Editing an antibody Fv against a tetratricopeptide repeat protein

The target is a tetratricopeptide repeat protein from Gammaproteobacteria, possibly a single domain of it: MDTIIKQAIELRKEAKYQESRDLLATLLDDEKYAAKAHLHIAWSYDNQGKEQQAIEHYVLSLSGVLSSVERFDALFGLASTYRSLGLYAEALSYFEQTK

The starting Fv, with its heavy chain (HC) and light chain (LC) each numbered sequentially: VH: EVQLVESGGGLVQPGGSLRLSCAASGFISDLSLSHWVRQAPGKGLEWIGEIDVLSGYTNVHEKFKDRFTISVDKAKNSAYLQMNSLRAEDTAVYYCTRFYLDLTSLGLAEVWGQGTLVTVSS VL: DIQLTQSPSSLSASVGDRVTITCRASESISSELLNYLQWYQQKPGKAPKLLIYAASILQSGVPSRFSGSGSGTDFTLTISSLQPEDFATYYCQQLYSIPTFGQGTKLEIK

The two are predicted to dock like this:
Amino acid sequence: MDTIIKQAIELRKEAKYQESRDLLATLLDDEKYAAKAHLHIAWSYDNQGKEQQAIEHYVLSLSGVLSSVERFDALFGLASTYRSLGLYAEALSYFEQTK
Amino acid sequence: EVQLVESGGGLVQPGGSLRLSCAASGFISDLSLSHWVRQAPGKGLEWIGEIDVLSGYTNVHEKFKDRFTISVDKAKNSAYLQMNSLRAEDTAVYYCTRFYLDLTSLGLAEVWGQGTLVTVSS
Amino acid sequence: DIQLTQSPSSLSASVGDRVTITCRASESISSELLNYLQWYQQKPGKAPKLLIYAASILQSGVPSRFSGSGSGTDFTLTISSLQPEDFATYYCQQLYSIPTFGQGTKLEIK
């Protein structure tokens, strides 16, 4: 199980994001590792700038069993990613108002 | 504004039990951590434990595991500290906290209650 | 448990002074991504207040005269120009493992 996560991290570092997520997806039915897998999937989407998908996986990660470090990482990642998405949504709303 | 209010403190005899409550008001996402921290008179801060509000997963310091239990009631937006087999050295102000994503600042925030005093004395 | 040792244990300073408080961890509390250290301020009779998370990020509403730095085992809280309201006790806390607090640093008026 830790081997799968290590491989997924290496794939993400090589910018092979979908391959990394496909590997992590094999852990989602394992109660022990599902939350950790979601966290790494969120990081993969975050690295691609896919904020909405990252947020969904941060939330799924926080719904499961995480270590204290992993939980802080998930909250920090969610905050950072929401800030990016929030700013984008705010800018779009501003343009709609000024048309 | 987010606020926490502790209750349930008081005077108790050694060996007794107390249940502390921590009610949150204002909006806080269930994607938050609730902590319990205590401070003996004139002393520093001592972490007791935490609970993930959404999942219910707890992490309690080994020092307290056999006597203290943390729980949450999401419907009431409240956290609880059950304290059993109390000793004189448990005399302290007990604080609850919430560590959460603040949607106003889009950053992490932590709010503390005012604290509730527990005195364990014969 | 990871021990946090603050230096100094107490400090006298005047309004306008630059103040530095250190926190040393018994083992690294950093990952490749983050520093798992928080700074708190506590005034007498009041609950602690979070100042800084992730070693260097100010919580919203904290004055910019507060700053944090460091990584690994050595961390610093700096107040660039001390104000009357800054006289308090300061605590560091690590979240890398089971959370622990430093013993505190009391900052007093000279």

All structures and binding outcomes here are computed predictions, and none has been measured in an experiment.

Looking at HC L31Q + HC L33N, the predicted binding verdict is neutral. Both positions lie in CDR-H1, where HC L31 rests against target L62 and HC L33 against target R71. Glutamine and asparagine keep those same partners. Trading the two leucines for polar amides brings no evident gain or cost, which suggests that these contacts do not need a strictly hydrophobic side chain. The starting design remains the baseline.

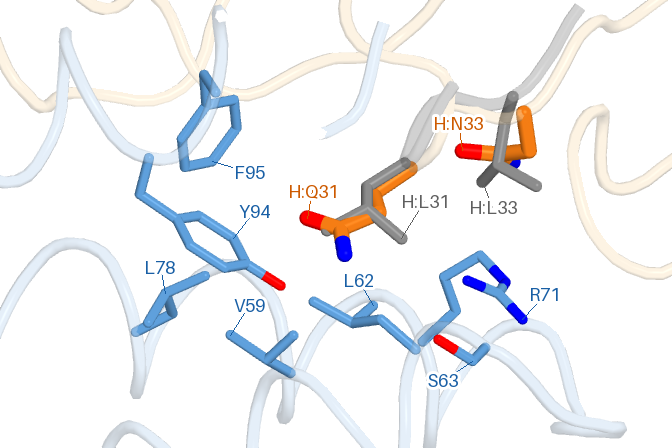
HC L31Q + HC L33N near target L62 and R71, with old side chains in gray, new ones in orange and target residues in blue. Here and below, any dashes link polar atoms that lie close in one sampled model; the discussion ignores those that don't recur across predictions.

HC L101I + LC L33K against the baseline gives the variant the advantage in predicted binding. In CDR-H3, HC L101 touches target L78 and A79, and isoleucine keeps both while also reaching target L75. Branching closer to the backbone may suit this hydrophobic stretch of helix. In CDR-L1, LC L33 lies against target W43, whereas the lysine in this model only grazes target N47. The added hydrophobic contact is the likelier source of the gain, though the edits are not tested separately. Both carry forward into the new baseline.

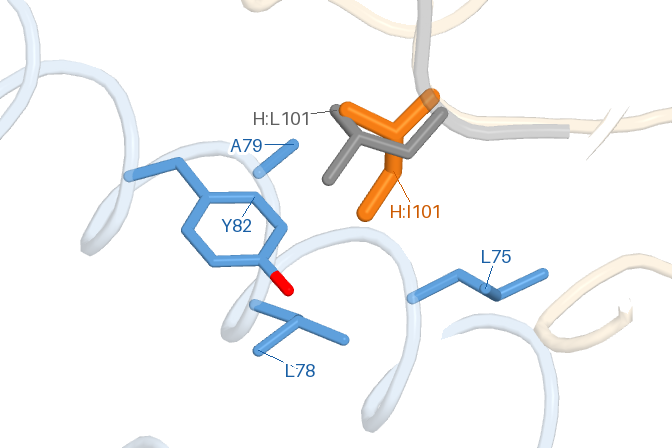
HC L101I beside target L75, L78, A79 and Y82.

In this binder, HC L31I + HC D52F + HC Y57T is predicted to boost binding. At HC 31, isoleucine keeps target V59 and exchanges target L62 for L78. In CDR-H2, HC D52 forms a salt bridge with target R71. Phenylalanine gives that up but still lies along the arginine and adds target L62, while nearby HC E50 picks up a salt bridge to the same arginine. HC Y57T, also in CDR-H2, loses its contact with target V65.

A plausible reading is that removing a salt bridge can pay when a neighbor takes over the charge pairing and the replacement covers hydrophobic surface. All three edits join the baseline, with the credit shared.

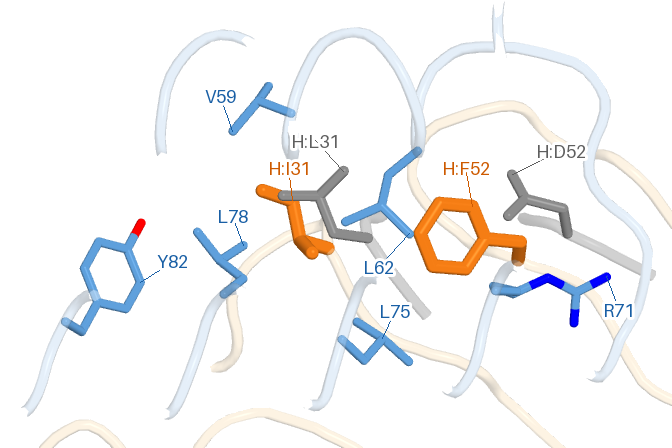
HC L31I + HC D52F among target V59, L62, R71 and L78.

Looking at HC G107R + LC K33L, the predicted binding verdict is strongly unfavorable. HC G107 in CDR-H3 sits just at the edge of contact with target A79 and R83. In the current baseline, LC K33 lies against target W43, close to the like charge of target R12. The variant cannot be placed reliably on the target, so its new contacts are unknown. Since LC K33L restores the starting residue, suspicion falls more on the arginine, which adds bulk and positive charge beside target R83. The baseline stays.

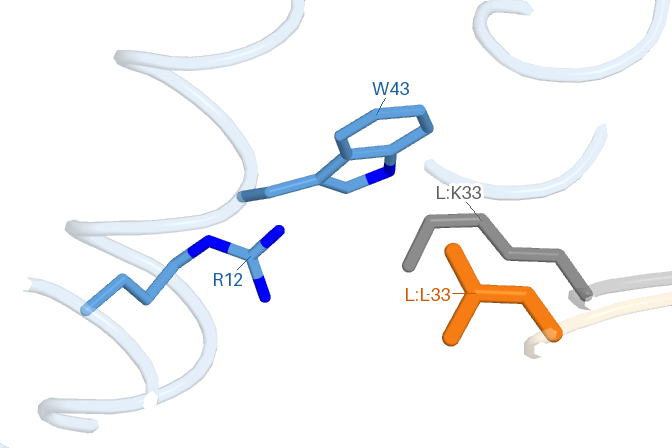
LC K33L with target R12 and W43.

HC I101M + HC S105D against the baseline gives the baseline a large advantage in predicted binding. Both edits fall in CDR-H3. HC I101 now nestles against target L78, A79 and Y82, and HC S105 brushes target R83. An aspartate near that arginine looks attractive on paper, but modelling finds no dependable arrangement for this variant. The flexible methionine may fit less snugly than isoleucine, or the new charge may disturb the loop. Neither edit is kept.

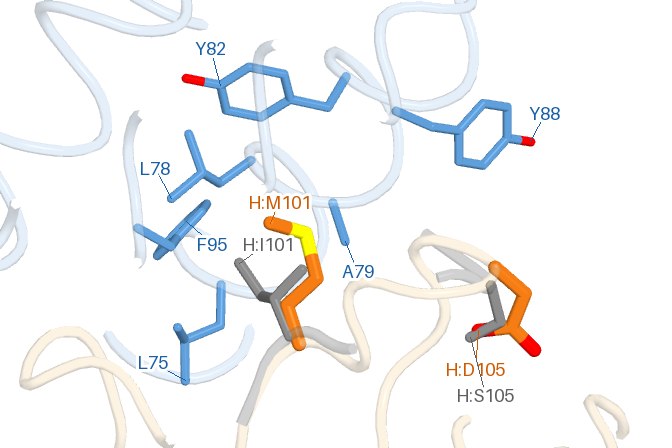
HC I101M + HC S105D, with target L78, A79 and Y82 among the residues drawn.

In this binder, HC F27Y + HC G107D + LC Y36H is predicted to reduce binding sharply. HC 27 in CDR-H1 makes no lasting contact with the target as either residue. HC D107 forms a salt bridge with target R83, while its neighbor HC L106 loses a backbone hydrogen bond to that arginine. In CDR-L1, LC Y36 lies against target V69, F72 and D73 and hydrogen bonds to the aspartate. Histidine keeps the bond and the first two contacts but no longer lies snugly against target D73. Elsewhere, HC L33 gains target L75.

These modest shifts do not fully explain so large a drop. Variants with either charge at HC 107 have now fared badly, hinting that the loop needs the small size or backbone freedom of glycine. The baseline is unchanged.

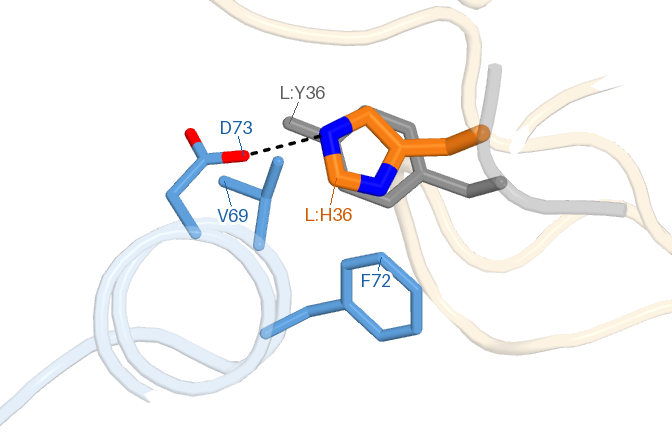
LC Y36H beside target V69, F72 and D73.

Looking at HC L54F + HC L106F, the predicted binding verdict is favorable. In CDR-H2, HC L54 reaches only target S63, while phenylalanine extends to target V59 and L62 as well. HC F52 also gains target L75. In CDR-H3, HC F106 keeps the leucine's partners, target Y82 and R83, though not its backbone hydrogen bond to the arginine, so that bond appears dispensable. Broad rings probably cover more of the helical surface, and aromatic groups pair well with both tyrosine and arginine. The two edits enter the baseline together.

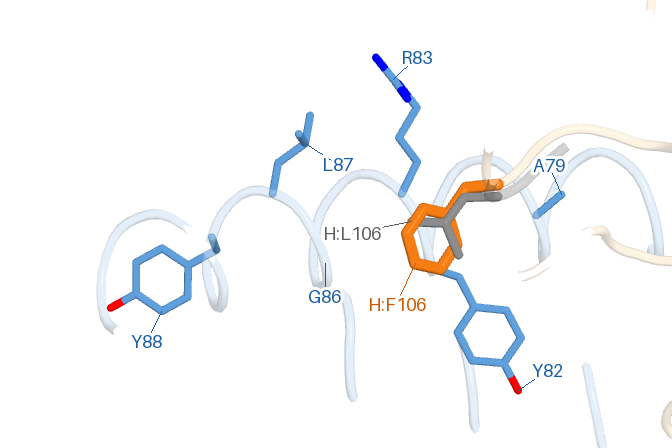
HC L106F with target A79, Y82 and R83.

HC I31D + LC K33R + LC L34F against the baseline gives the baseline a wide lead in predicted binding. Before the edits, HC I31 touches target L78, LC K33 touches target W43, and LC L34 in CDR-L1 fits against target F72, D73 and F76. Afterwards the model settles on no trustworthy complex. Aspartate puts a charge against a leucine, a harsher change than the neutral glutamine tried earlier at HC 31. Arginine retains the positive charge near target R12, and phenylalanine may crowd the target's own rings. Any of these could contribute, and none is adopted.

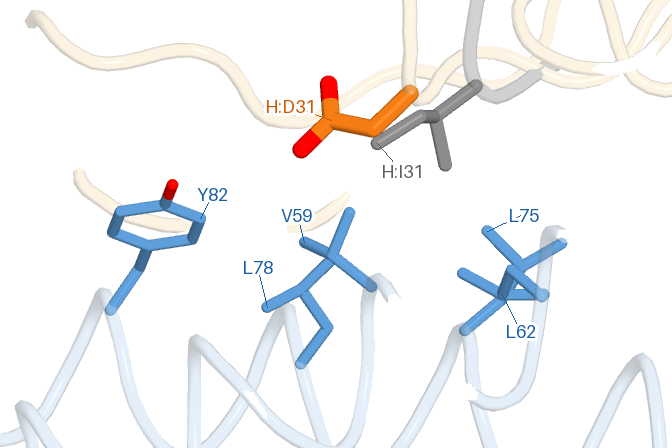
HC I31D near target V59, L62 and L78.

In this binder, HC L108F + LC E32I + LC L34D is predicted to weaken binding greatly. HC L108 in CDR-H3 sits on target F72, L75 and F76, at the heart of the hydrophobic patch, and LC E32 in CDR-L1 forms a salt bridge with target K13. The variant's position on the target is too uncertain to read contacts from. Chemically, the ring at HC 108 may be too large, isoleucine cannot make the salt bridge, and aspartate at LC 34 would face two phenylalanines and the like charge of target D73. The baseline holds.

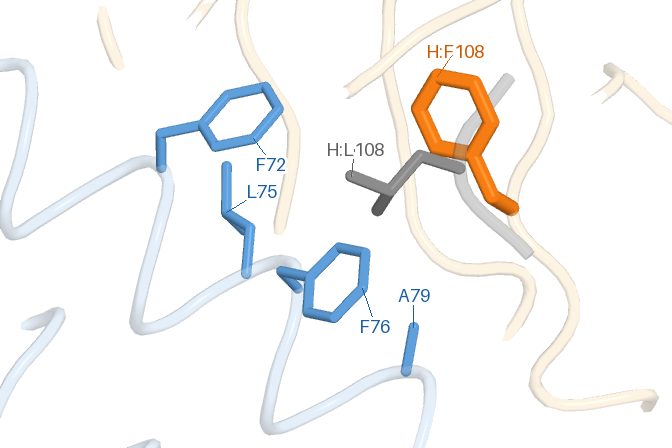
HC L108F with target F72, L75 and F76, the variant laid onto the earlier design's pose.

Looking at HC F54P + LC Y96G, the predicted binding verdict is unfavorable. Proline gives up the contacts of HC F54 with target V59, L62 and S63. In CDR-L3, glycine replaces the contact between LC Y96 and target V69 with a backbone hydrogen bond to target S68.

The surroundings shift too. HC F52 leaves target R71 and L75 for S63, and LC L34 loses target D73, while HC L33 gains target L75 and HC T57 hydrogen bonds to the backbone of target S63. The new hydrogen bonds apparently do not repay the loss of two aromatic side chains, and the baseline is retained.

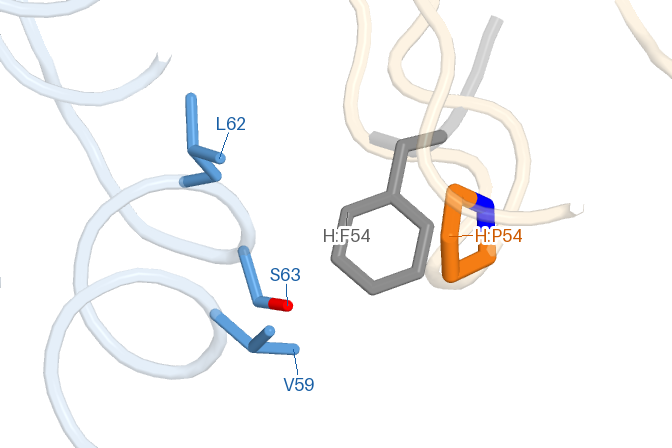
HC F54P with target V59, L62 and S63.

HC F52N + LC L34F against the baseline leaves the baseline far ahead in predicted binding. HC F52 spans target L62, R71 and L75, a surface that the small, polar asparagine is unlikely to cover. LC L34F again puts a ring where leucine fits against target F72, D73 and F76. No convincing bound structure emerges, so the two effects cannot be separated. Both edits are dropped.

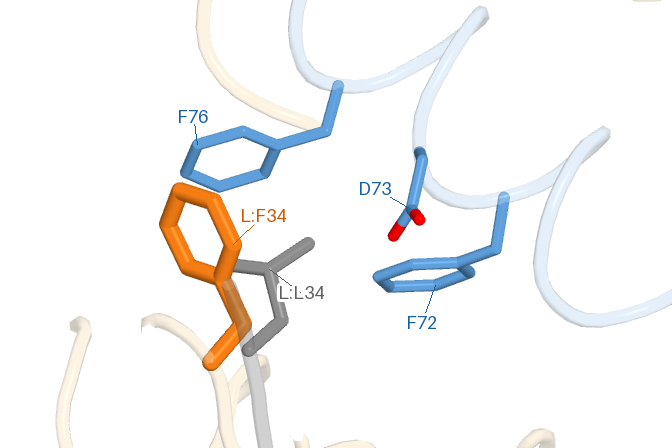
LC L34F with target F72, D73 and F76, the variant laid onto the earlier design's pose.

In this binder, HC F54L + HC F106H is predicted to lower binding substantially. Back at leucine, HC 54 touches only target S63, and HC F52 loses target L75, reversing the contacts gained earlier. HC H106 still meets target Y82 and R83, and HC L108 gains target A79. Histidine thus keeps the same partners as phenylalanine, but its smaller, more polar ring may serve them less well. The result supports the phenylalanine pair without showing which member matters more, and both stay in the baseline.

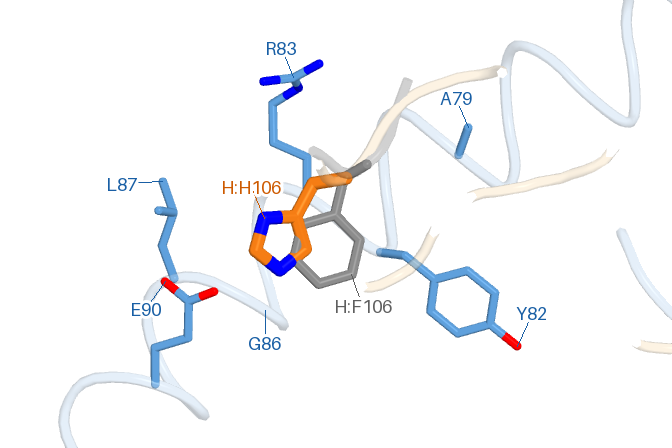
HC F106H with target A79, Y82 and R83.

Looking at HC E50T + HC F106L + LC L95G, the predicted binding verdict is heavily unfavorable. Threonine cannot maintain the salt bridge from HC E50 to target R71, leucine removes the ring beside target Y82 and R83, and glycine strips away the CDR-L3 side chain that touches target F72. The predicted complex is too doubtful to show what replaces these contacts. Earlier baselines accommodate leucine at HC 106, so the other edits are more suspect, particularly with HC D52 no longer there to pair with target R71. The baseline stands.

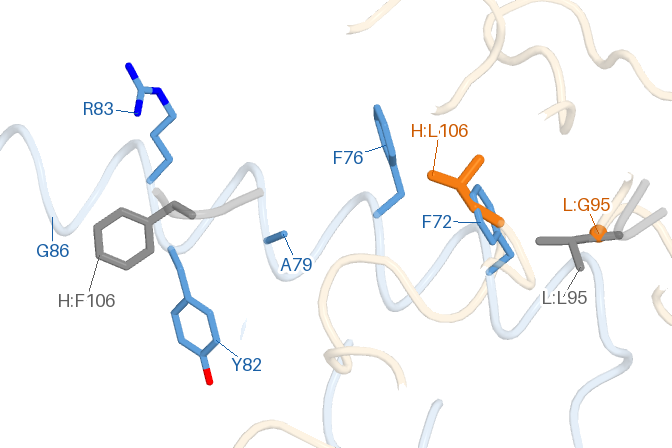
HC F106L + LC L95G with target F72, Y82 and R83, the variant laid onto the earlier design's pose.

HC F52E + HC F99Y against the baseline gives the baseline a decisive advantage in predicted binding. Glutamate could in principle pair with target R71, as the starting aspartate does, but HC E50 already fills that role, and the ring against target L62 and L75 would be lost. HC F99 in CDR-H3 contacts target F72 and L75, where a tyrosine hydroxyl might be buried without a partner. These remain inferences, as the variant yields no reliable binding geometry. Neither edit carries forward.

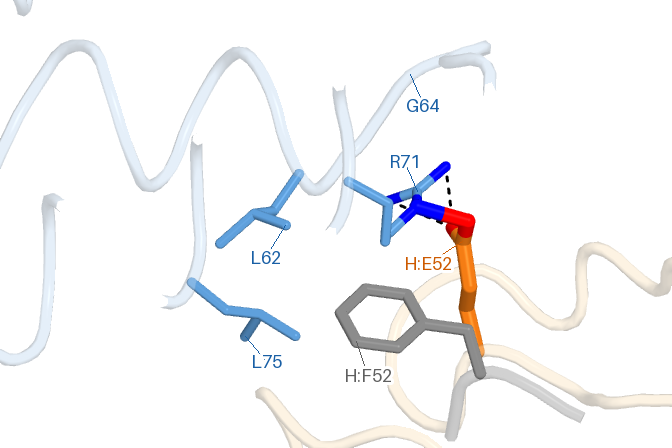
HC F52E with target L62, R71 and L75.

In this binder, HC S105F + LC L34K + LC A54G is predicted to cut binding severely. In the baseline, HC S105 makes a backbone hydrogen bond to target R83, and LC A54 in CDR-L2 lightly touches target F72 and F76. The variant again has no credible placement. A bulky ring might disturb CDR-H3, and glycine might loosen CDR-L2. Lysine at LC 34 could complement target D73, but it would also bring a charge against target F72 and F76. The baseline is kept.

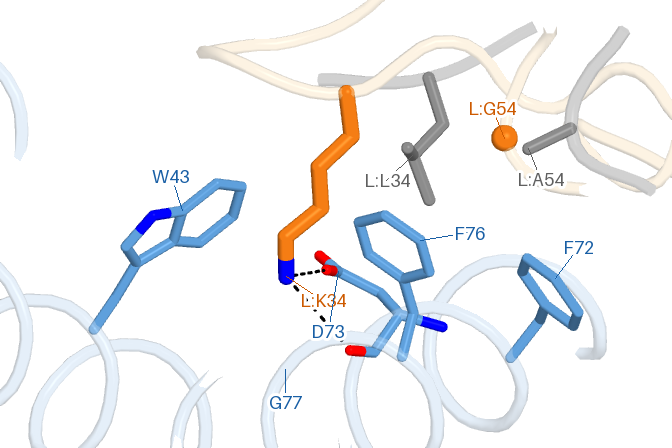
LC L34K + LC A54G near target F72, D73 and F76.

The best design overall is the baseline reached with HC L54F + HC L106F, which also carries HC L31I + HC D52F + HC Y57T + HC L101I + LC L33K. Its predicted binding is far better than that of the start, and its interface is modelled with confidence.

Its sequence is: VH: EVQLVESGGGLVQPGGSLRLSCAASGFISDISLSHWVRQAPGKGLEWIGEIFVFSGTTNVHEKFKDRFTISVDKAKNSAYLQMNSLRAEDTAVYYCTRFYIDLTSFGLAEVWGQGTLVTVSS VL: DIQLTQSPSSLSASVGDRVTITCRASESISSEKLNYLQWYQQKPGKAPKLLIYAASILQSGVPSRFSGSGSGTDFTLTISSLQPEDFATYYCQQLYSIPTFGQGTKLEIK

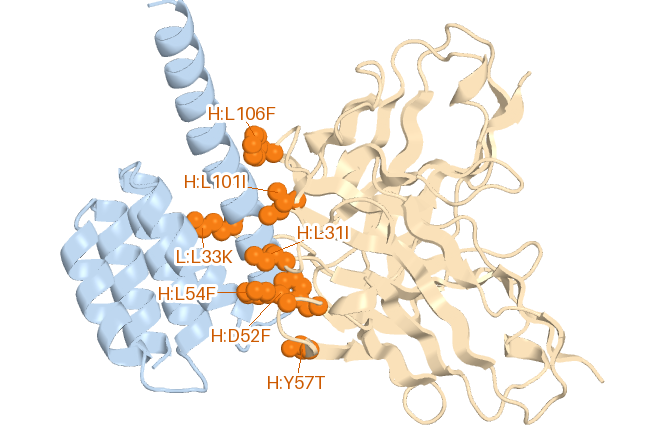
The whole final complex, with the target in pale blue, the binder in pale orange and side chains that differ from the start as orange spheres.

Against this target, the predictions favor broad hydrophobic coverage of the helices, though every preference comes from edits made in combination. Target F72, L75 and F76 form the center, met by HC F99, HC L108, LC L34 and LC L95, with LC Y53 and LC I57 also against target F76. On one flank, the favored residues are phenylalanines at HC 52 and HC 54, covering target V59, L62, S63, R71 and L75. On the other, they are isoleucines at HC 31 and HC 101 against target L78, and phenylalanine at HC 106 against target Y82 and R83. The best model also holds a few polar links: HC E50 to target R71, LC E32 to target K13, and LC Y36 to target D73.

The predictions argue against enlarging or charging the central side chains, especially LC L34, where every variant tried fares much worse. They also disfavor shrinking the CDR-H2 rings, replacing HC G107, and adding a charge merely because an opposite one lies nearby. What they favor is a snug leucine and phenylalanine center left intact, with aromatic contact extended around its edges.